# Shaping a nanobody against a phage tail protein

The target is a phage tail protein from Bacillales, or possibly one domain of it.

Target sequence: MKETFLVKHAVGGRAFIDTGKHPVPYTWEQQGEQWLFSVQMDQPEQIAELLKWKDELNVFVFQEFENEPTRKLWFYVSGDGVQFTEDKGELTIVATSNITYIPDQFSAQ

Starting nanobody: QVQLQESGGGLVQAGDSLRLSCAASGRTDSIDAMGWFRQAPGKEREFVAGIFWNSGWTHYADFVKGRFTISRDNVKNTVYLQMNSLKPEDTAVYYCAAKTQVGSINFEENYDYWGQGTQVTVSS

Predicted complex (target, then binder):
């Protein structure tokens, strides 16, 4: 499986994180009814800009499989779930819901 | 291709420590991250710990934070899992794995190369 992680501004679509263009270390997992993302970030201007717009973020995960359609997950995030821990260099994002779709089937419509 | 060779498993008592090693050979320049997974009898395989090769950034499963430490030796292309304060529930086959593509460190589906596993048994 190949995975791409994106954090974009909801208005205008600017990417603050796009691991397809600029890889960064990250993890994500479901915790109960929520999803937790953890990302290593060390660029102060990028971090500050993301946090400035934290109430207007969309989070995406794209999963490409060898013999299956690409799976796309779109996560809904509130600004209260977005935090940066300076001493760890770690951005955390809590998502409360997601939509999953398969773009090849969707684009045929 | 990447080949992985695990070592360091065995039988220990609760409270003991054990250090696992995993040596990588072949196309090691393609490694993005390495990780440890474990599988107890009758359970699904689960993520234990991972380390991103270039940055050294580590991630641990919640059940092992504070007891286990993953580290690497870039000269030997080897990762280690130092396991302290072992409990009977840590009994499992431990697998070393390597991923060569960008992706989250904690999903086994992101890992392309796997060792054969080493048994760790923790008695009461």
């Amino acid at each position: 499986m190949k995975e791409t992680f994106l954090v974009k501004h909801a208005v205008g679509g600017r990417a603050f994180i796009d691991t397809g263009k600029h890889p960064v270390p990250y993890t994500w997992e479901q915790q109960g009814e929520q999803w937790l993302f953890s990302v290593q970030m060390d660029q102060p201007e990028q971090i500050a800009e993301l946090l400035k717009w934290k109430d207007e973020l969309n989070v995406f995960v794209f999963q490409e499989f060898e013999n299956e359609p690409t799976r796309k997950l779109w996560f809904y995030v509130s600004g209260d779930g977005v935090q940066f821990t300076e001493d760890k260099g770690e951005l955390t994002i809590v998502a409360t819901s997601n939509i999953t779709y398969i773009p090849d089937q969707f684009s045929a419509q | 291709q990447v080949q992985l060779q695990e070592s360091g498993g065995g039988l220990v008592q609760a409270g003991d420590s054990l250090r696992l090693s995993c040596a990588a050979s072949g196309r090691t320049d393609s490694i993005d991250a390495m990780g440890w997974f474990r599988q107890a009898p009758g359970k699904e395989r689960e993520f234990v710990a991972g380390i991103f090769w270039n940055s050294g950034w580590t991630h641990y499963a919640d059940f092992v934070k504070g007891r286990f430490t993953i580290s690497r030796d870039n000269v030997k292309n080897t990762v280690y899992l130092q396991m302290n304060s072992l409990k009977p529930e840590d009994t499992a086959v431990y697998y070393c794995a390597a991923k060569t593509q960008v992706g989250s460190i904690n999903f086994e589906e992101n890992y392309d190369y796997w060792g054969q596993g080493t048994q760790v048994t923790v008695s009461s």

The site centres on the target strand from Y26 to E29 and the preceding loop, P23 to P25. Nearby lie the target's N-terminus, M1 to E3, and its strand from S38 to Q40. Numbering is sequential along each chain and follows no antibody scheme.

All structures and binding effects here come from computer prediction, with no laboratory measurement behind them. Each trial makes a pair of swaps in the running best, initially the starting nanobody.

## Along the central strand

Q: Trial 1 makes S55R and N106D. Binder S55 in CDR2 grazes target P25 and Q40, while N106 in CDR3 hydrogen-bonds to the backbone of target W28. Is this variant predicted to bind more strongly?

A: No, it appears to bind far more weakly, and no reliable pose emerges. Aspartate lacks asparagine's side-chain hydrogen-bond donor, and arginine may crowd position 55. Either could be responsible.

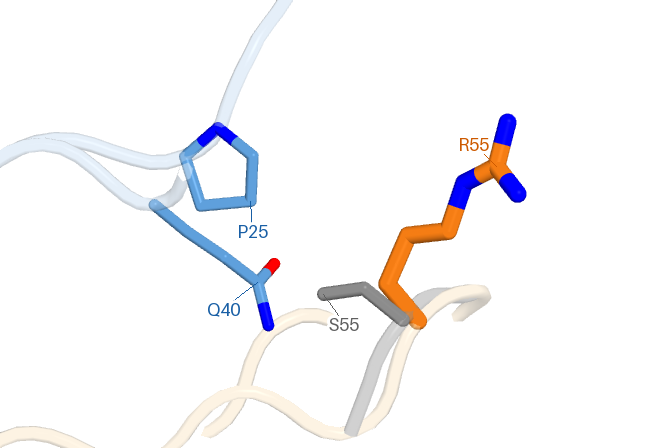
S55R is overlaid on the earlier pose, with the old side chain gray, the new one orange, and target P25 and Q40 blue. Dashes in these pictures mark polar contacts in a single prediction; only those that persist from model to model count as bonds in the text.

Q: Trial 2 makes V102L and S104D in CDR3. Binder V102 rests against target P23. Binder S104 lies against target Y26, hydrogen-bonds through its backbone to target E3 and Y26, and bonds to the backbone of target W28. Keep, cut, or indifferent?

A: Cut; predicted binding worsens sharply, with no dependable placement. Target E3 may repel the aspartate, or leucine may be too long for valine's space.

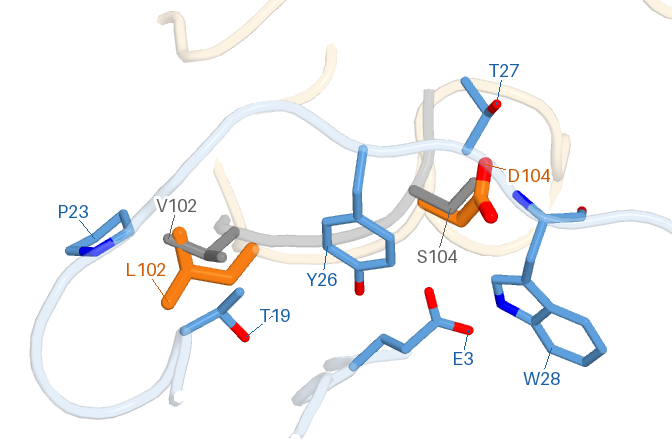
S104D and V102L are overlaid on the earlier pose near target E3, P23, Y26 and W28.

Q: Trial 3 makes H59T and N110H. Binder H59 in CDR2 leans on target T27, and N110 in CDR3 brushes target M1 and E3. Is binding impaired?

A: Yes, it is predicted to be impaired, and the pose is uncertain. The shorter threonine may fail to reach target T27, though an effect of N110H cannot be excluded.

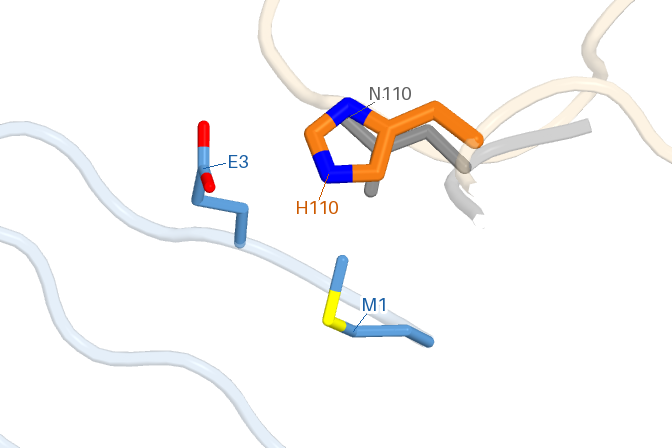
N110H is shown beside target M1 and E3.

Q: Trial 4 makes D32W and S104N. Binder D32 in CDR1 has no lasting target contact, while S104 hydrogen-bonds with target E3, Y26 and W28. Is binding better afterward, or not?

A: Better, yes, and by a large predicted margin. Both swaps enter the running best. Binder W32 now covers target P23 and V24. Binder N104 retains serine's hydrogen-bond partners and sits against target T27 and W28. Elsewhere, binder F52 gains contact with target Y26 and T27, and binder N106 bonds to target E29, although binder I105 loses its backbone bond to target Y26.

Tryptophan plausibly buries a nonpolar patch, while asparagine fills more space and stays polar. Since they arrive together, neither can take sole credit.

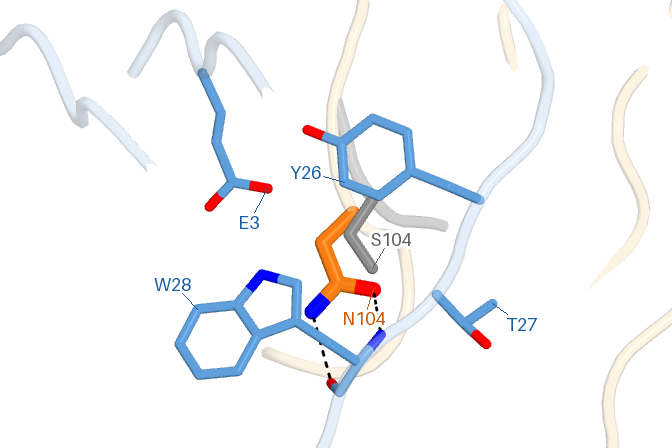
S104N is shown among target E3, Y26, T27 and W28.

## CDR2 and CDR3 around the strand

Q: Trial 5 makes F52M and S55E in CDR2. Binder F52 spans target P25, Y26 and T27, and binder S55 now hydrogen-bonds to target Q40. Does binding go up, go down, or stay flat?

A: Down, steeply, in the prediction, and the binder finds no clear pose. Flexible methionine may be a poor substitute for a flat ring, and glutamate may be too long to reproduce serine's bond.

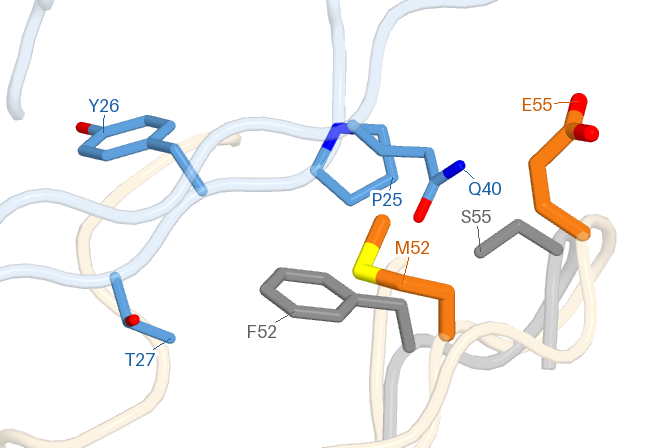
F52M and S55E are shown with target P25, Y26, T27 and Q40.

Q: Trial 6 makes V102Y and N104Y. Binder V102 touches target P23 and shares a backbone hydrogen bond with target E3. Binder N104 bonds with target E3, Y26 and W28. Is stronger binding predicted?

A: No, it appears much weaker, without a trustworthy pose. Two large rings may keep CDR3 from approaching closely enough to form its backbone bonds.

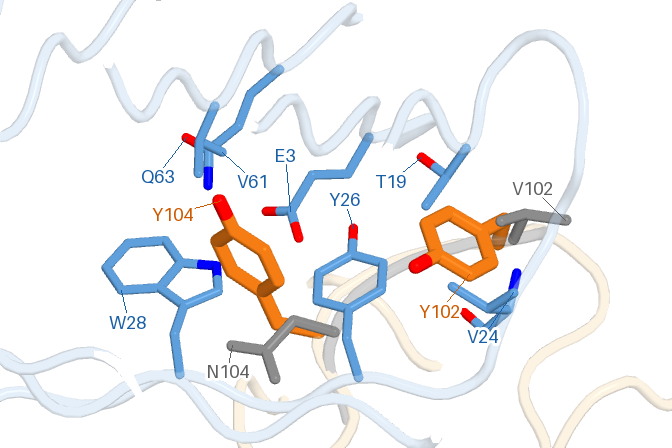
N104Y and V102Y are overlaid on the earlier pose near target E3, T19, V24, Y26 and W28.

Q: Trial 7 makes F52Q and N106Y. Binder F52 covers target P25 to T27. Binder N106 touches target T27 and hydrogen-bonds to target E29 and the W28 backbone. What is the call: keep, cut, or indifferent?

A: Cut; modelled binding is far worse. Binder Q52 retains only target P25. Binder Y106 lies against target T27 and E29 and still bonds to E29, but the W28 bond disappears. Despite some new contacts nearby, binder W32, S55 and W57 lose target P23, Q40 and V39, respectively. Losing the ring at 52, or adding one at 106, may shift the whole binding face.

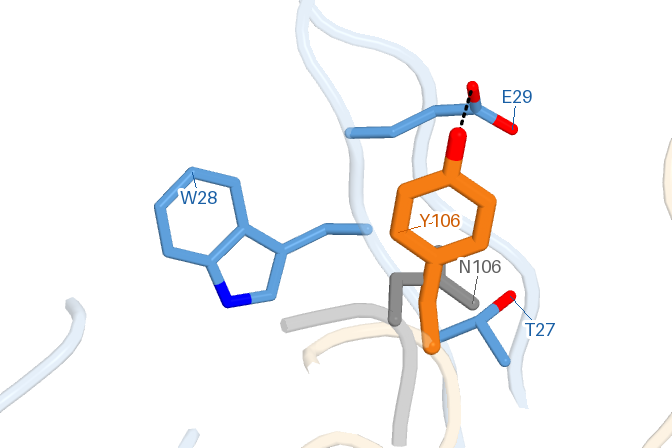
N106Y is shown beside target T27, W28 and E29.

Q: Trial 8 makes Q101N and N106Q in CDR3. Binder Q101 only skims target M1 and K2, while N106 engages target T27, W28 and E29. Do these swaps impair binding?

A: No, predicted binding is about the same, and the running best stays as it is. Binder N101 makes no steady contact, while Q106 hydrogen-bonds to target T27 and rests against target E29. Binder F52 and I105 lose target T27, but binder N104 gains a bond to it, and binder V102 and E109 pick up target T19 and M1, respectively. These exchanges may cancel out, which suggests that the bond from position 106 to target W28 is replaceable.

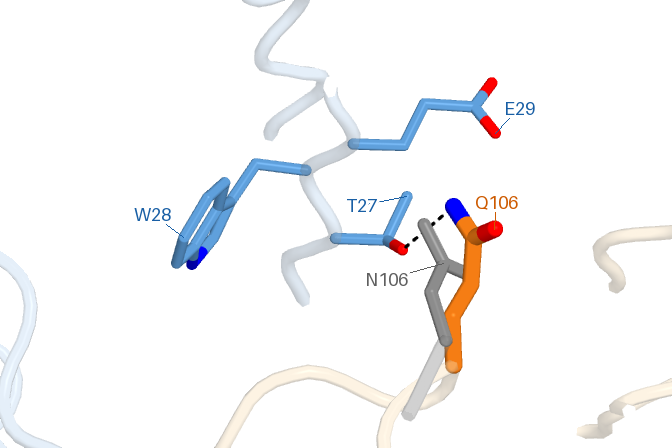
N106Q is shown beside target T27, W28 and E29.

Q: Trial 9 makes F52L and N104T. Binder F52 lies across target P25 to T27, and N104 nestles against target T27 and W28, bonding to the latter's backbone. Is binding better, or not?

A: Not. It is predicted to be far worse, with no settled pose. Leucine remains nonpolar but lacks the flat face, and threonine's branch near the backbone may disturb the close fit at 104.

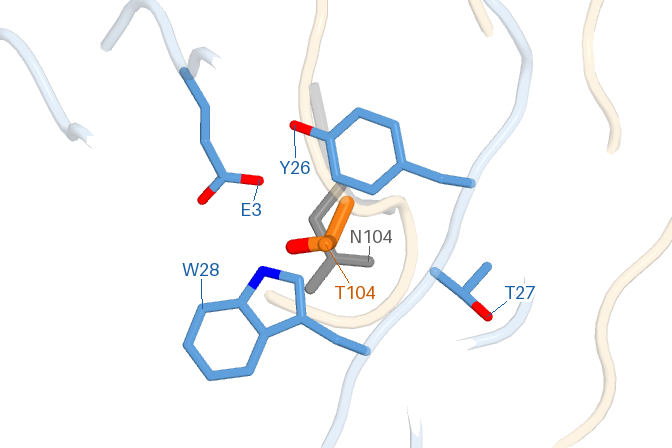
N104T is overlaid on the earlier pose among target E3, Y26, T27 and W28.

## The target's N-terminus and W28

Q: Trial 10 makes N104F and N110L. Binder N104 hydrogen-bonds with target E3, Y26 and W28, whereas N110 scarcely reaches target M1. Up, down, or flat?

A: Down, by a large computed margin, and the placement is unreliable. Phenylalanine adds bulk and has no side-chain group to bond with the target backbone. That seems the likelier cause, though N110L may contribute.

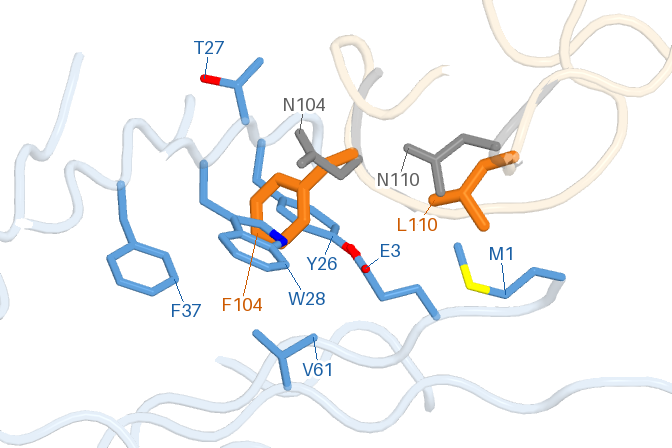
N104F and N110L are overlaid on the earlier pose near target M1, E3, Y26, T27 and W28.

Q: Trial 11 makes N54D and F107H. Binder N54 in CDR2 has no persistent target contact, and F107 in CDR3 rests on target W28. Is this variant predicted to bind more strongly?

A: Yes, it appears to bind more strongly, and both swaps join the running best. Binder D54 still has no steady partner, and H107 only grazes target W28. The contacts do not explain the gain or show which swap provides it.

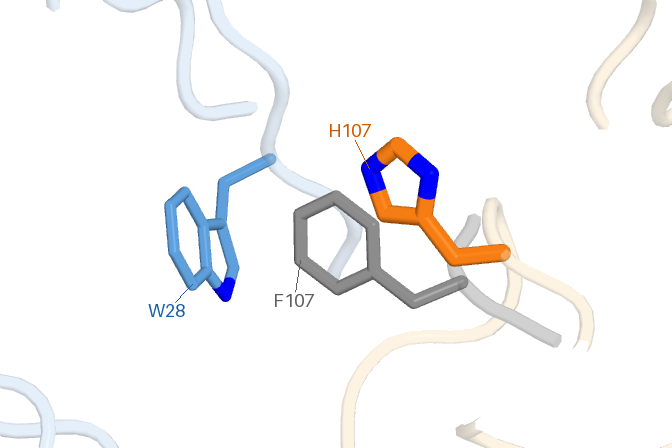
F107H is shown next to target W28.

## The surface around target P25 and Q40

Q: Trial 12 makes F52L and S55I. Binder F52 contacts target P25, Y26 and T27, and S55 hydrogen-bonds to target Q40. Should we keep them, cut them, or be indifferent?

A: Cut; expected binding falls greatly, and no convincing pose remains. Isoleucine's side chain cannot replace serine's hydrogen bond, and leucine may cover the strand less fully than phenylalanine.

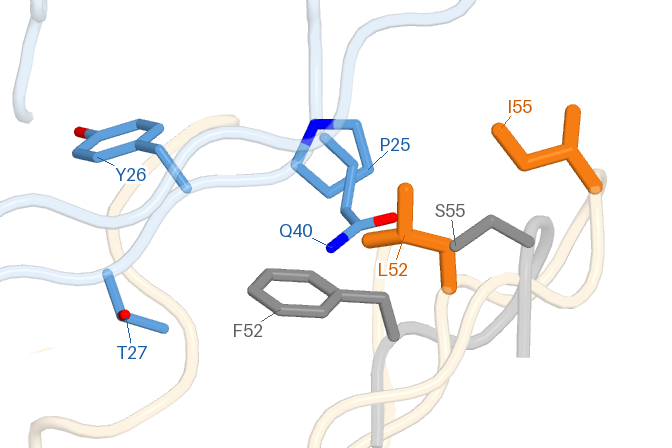
F52L and S55I are shown with target P25, Y26, T27 and Q40.

Q: Trial 13 makes F52L and N104S. Binder F52 spans target P25 to T27, while N104 touches target T27 and W28 and bonds with target E3 and W28. Is binding impaired?

A: Yes, severely, according to the prediction. Binder L52 reaches only target P25. Binder S104 bonds with target E3 and Y26 but gives up T27 and W28. Binder W57, I105 and H107 gain hydrogen bonds, yet W32 leaves target P23 and V24, and S55 loses its bond to target Q40. The new bonds apparently cannot make up for the lost packing.

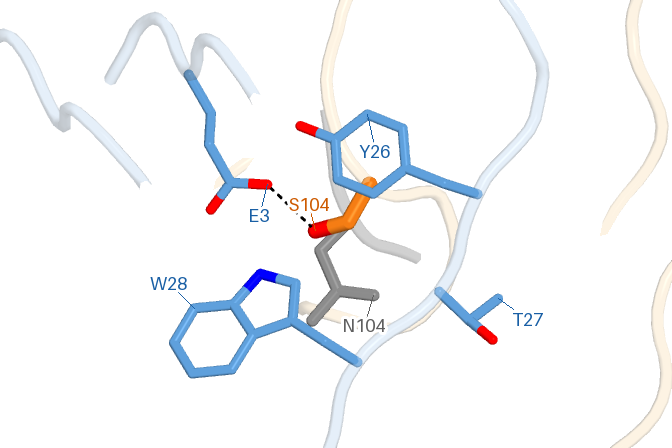
N104S is shown among target E3, Y26, T27 and W28.

Q: Trial 14 makes W57F and N104S. Binder W57 in CDR2 spreads over target P25, Y26, S38, V39, Q40 and E90, and N104 sits against target T27 and W28. Is binding better after this, or not?

A: Not; the computed result is much worse. Binder F57 touches only target Q40, and S104 again favors target E3 and Y26. Binder H107 gains a hold on target W28, but F52 loses target T27 and S55 loses its bond to target Q40. The smaller ring probably cannot bridge the strands as tryptophan does, although N104S may share the blame.

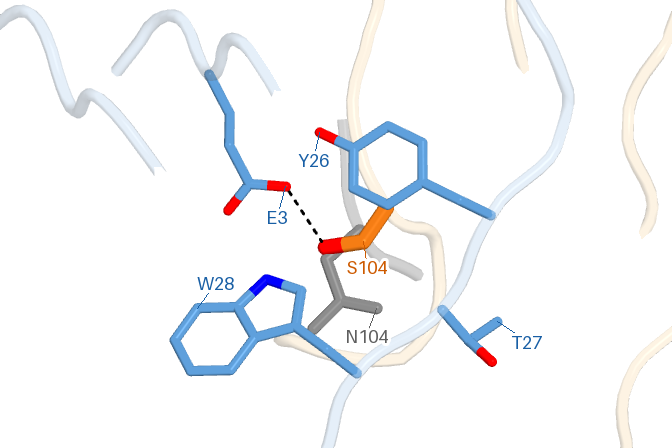
N104S is shown with target E3, Y26, T27 and W28.

Q: Trial 15 makes W57I and N104V. Binder W57 stretches from target P25 across to Q40 and E90, while N104 bonds to the backbone of target W28. Which way does binding move: up, down, or flat?

A: Far down, as modelled, leaving no credible pose. Isoleucine offers less surface than tryptophan, and valine has no polar side-chain group, so both loops may lose their footing.

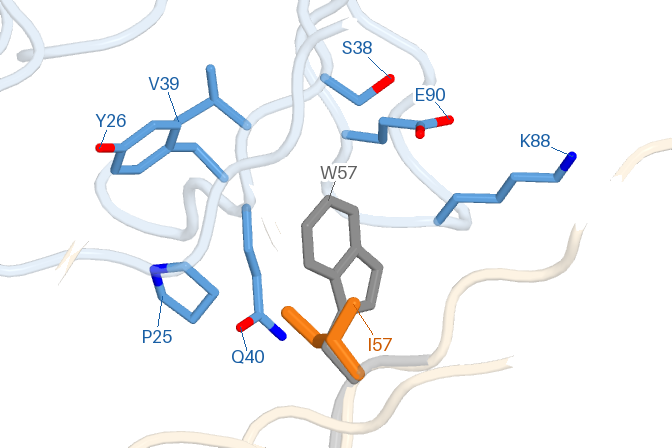
W57I is overlaid on the earlier pose near target P25, Y26, S38, V39, Q40 and E90.

Q: Trial 16 makes W57Q and V102W. Binder W57 covers the patch around target P25 and Q40, and V102 meets target P23. Is this variant expected to bind more strongly?

A: No, it appears to bind far more weakly, and its position is unresolved. Glutamine probably cannot replace the broad ring at 57, while tryptophan may overfill position 102.

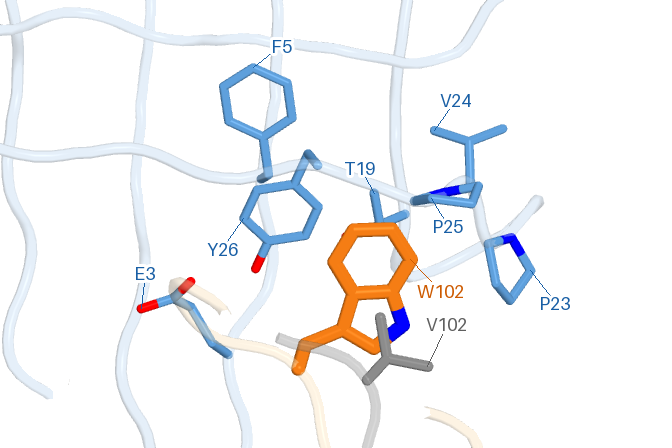
V102W is overlaid on the earlier pose near target E3, F5, T19, P23 and Y26.

## The whole interface

The best design overall comes from trial 11 and carries D32W, N54D, S104N and F107H. It is predicted to bind far better than the start, with moderate confidence in the modelled interface.

Final nanobody: QVQLQESGGGLVQAGDSLRLSCAASGRTDSIWAMGWFRQAPGKEREFVAGIFWDSGWTHYADFVKGRFTISRDNVKNTVYLQMNSLKPEDTAVYYCAAKTQVGNINHEENYDYWGQGTQVTVSS

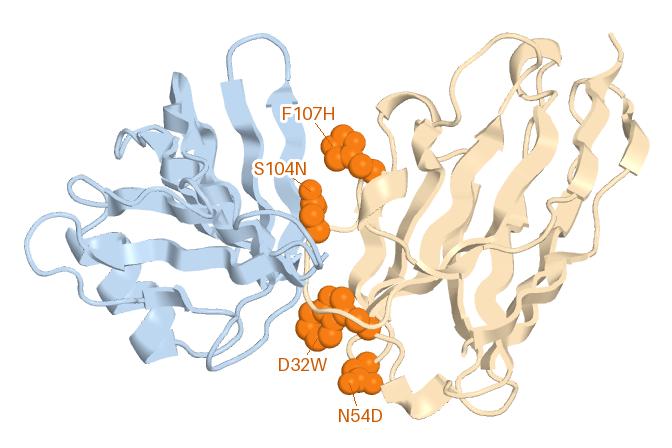
The final complex shows the target in pale blue and the binder in pale orange, with side chains that differ from the start as orange spheres.

The predictions favor aromatic binder side chains across the target's loop and strands: W32 on target P23 and V24, F52 on target P25 to T27, and W57 reaching from target P25 to the Q40 strand. Binder H59 and I105 add contact with target T27, and compact V102 meets target P23.

They also favor modest, neutral polar side chains at the hydrogen-bonding positions: binder S55 for target Q40, and N104 and N106 for the backbone of target W28. Glutamine appears tolerable at 106. Binder D54 and H107 are favored as a pair, for unclear reasons.

Because every swap has a partner, the warnings about single positions remain inferences. The predictions argue against shrinking or removing the rings at binder positions 52 and 57, enlarging 55 or 102, and placing a charged, aromatic or beta-branched side chain at 104.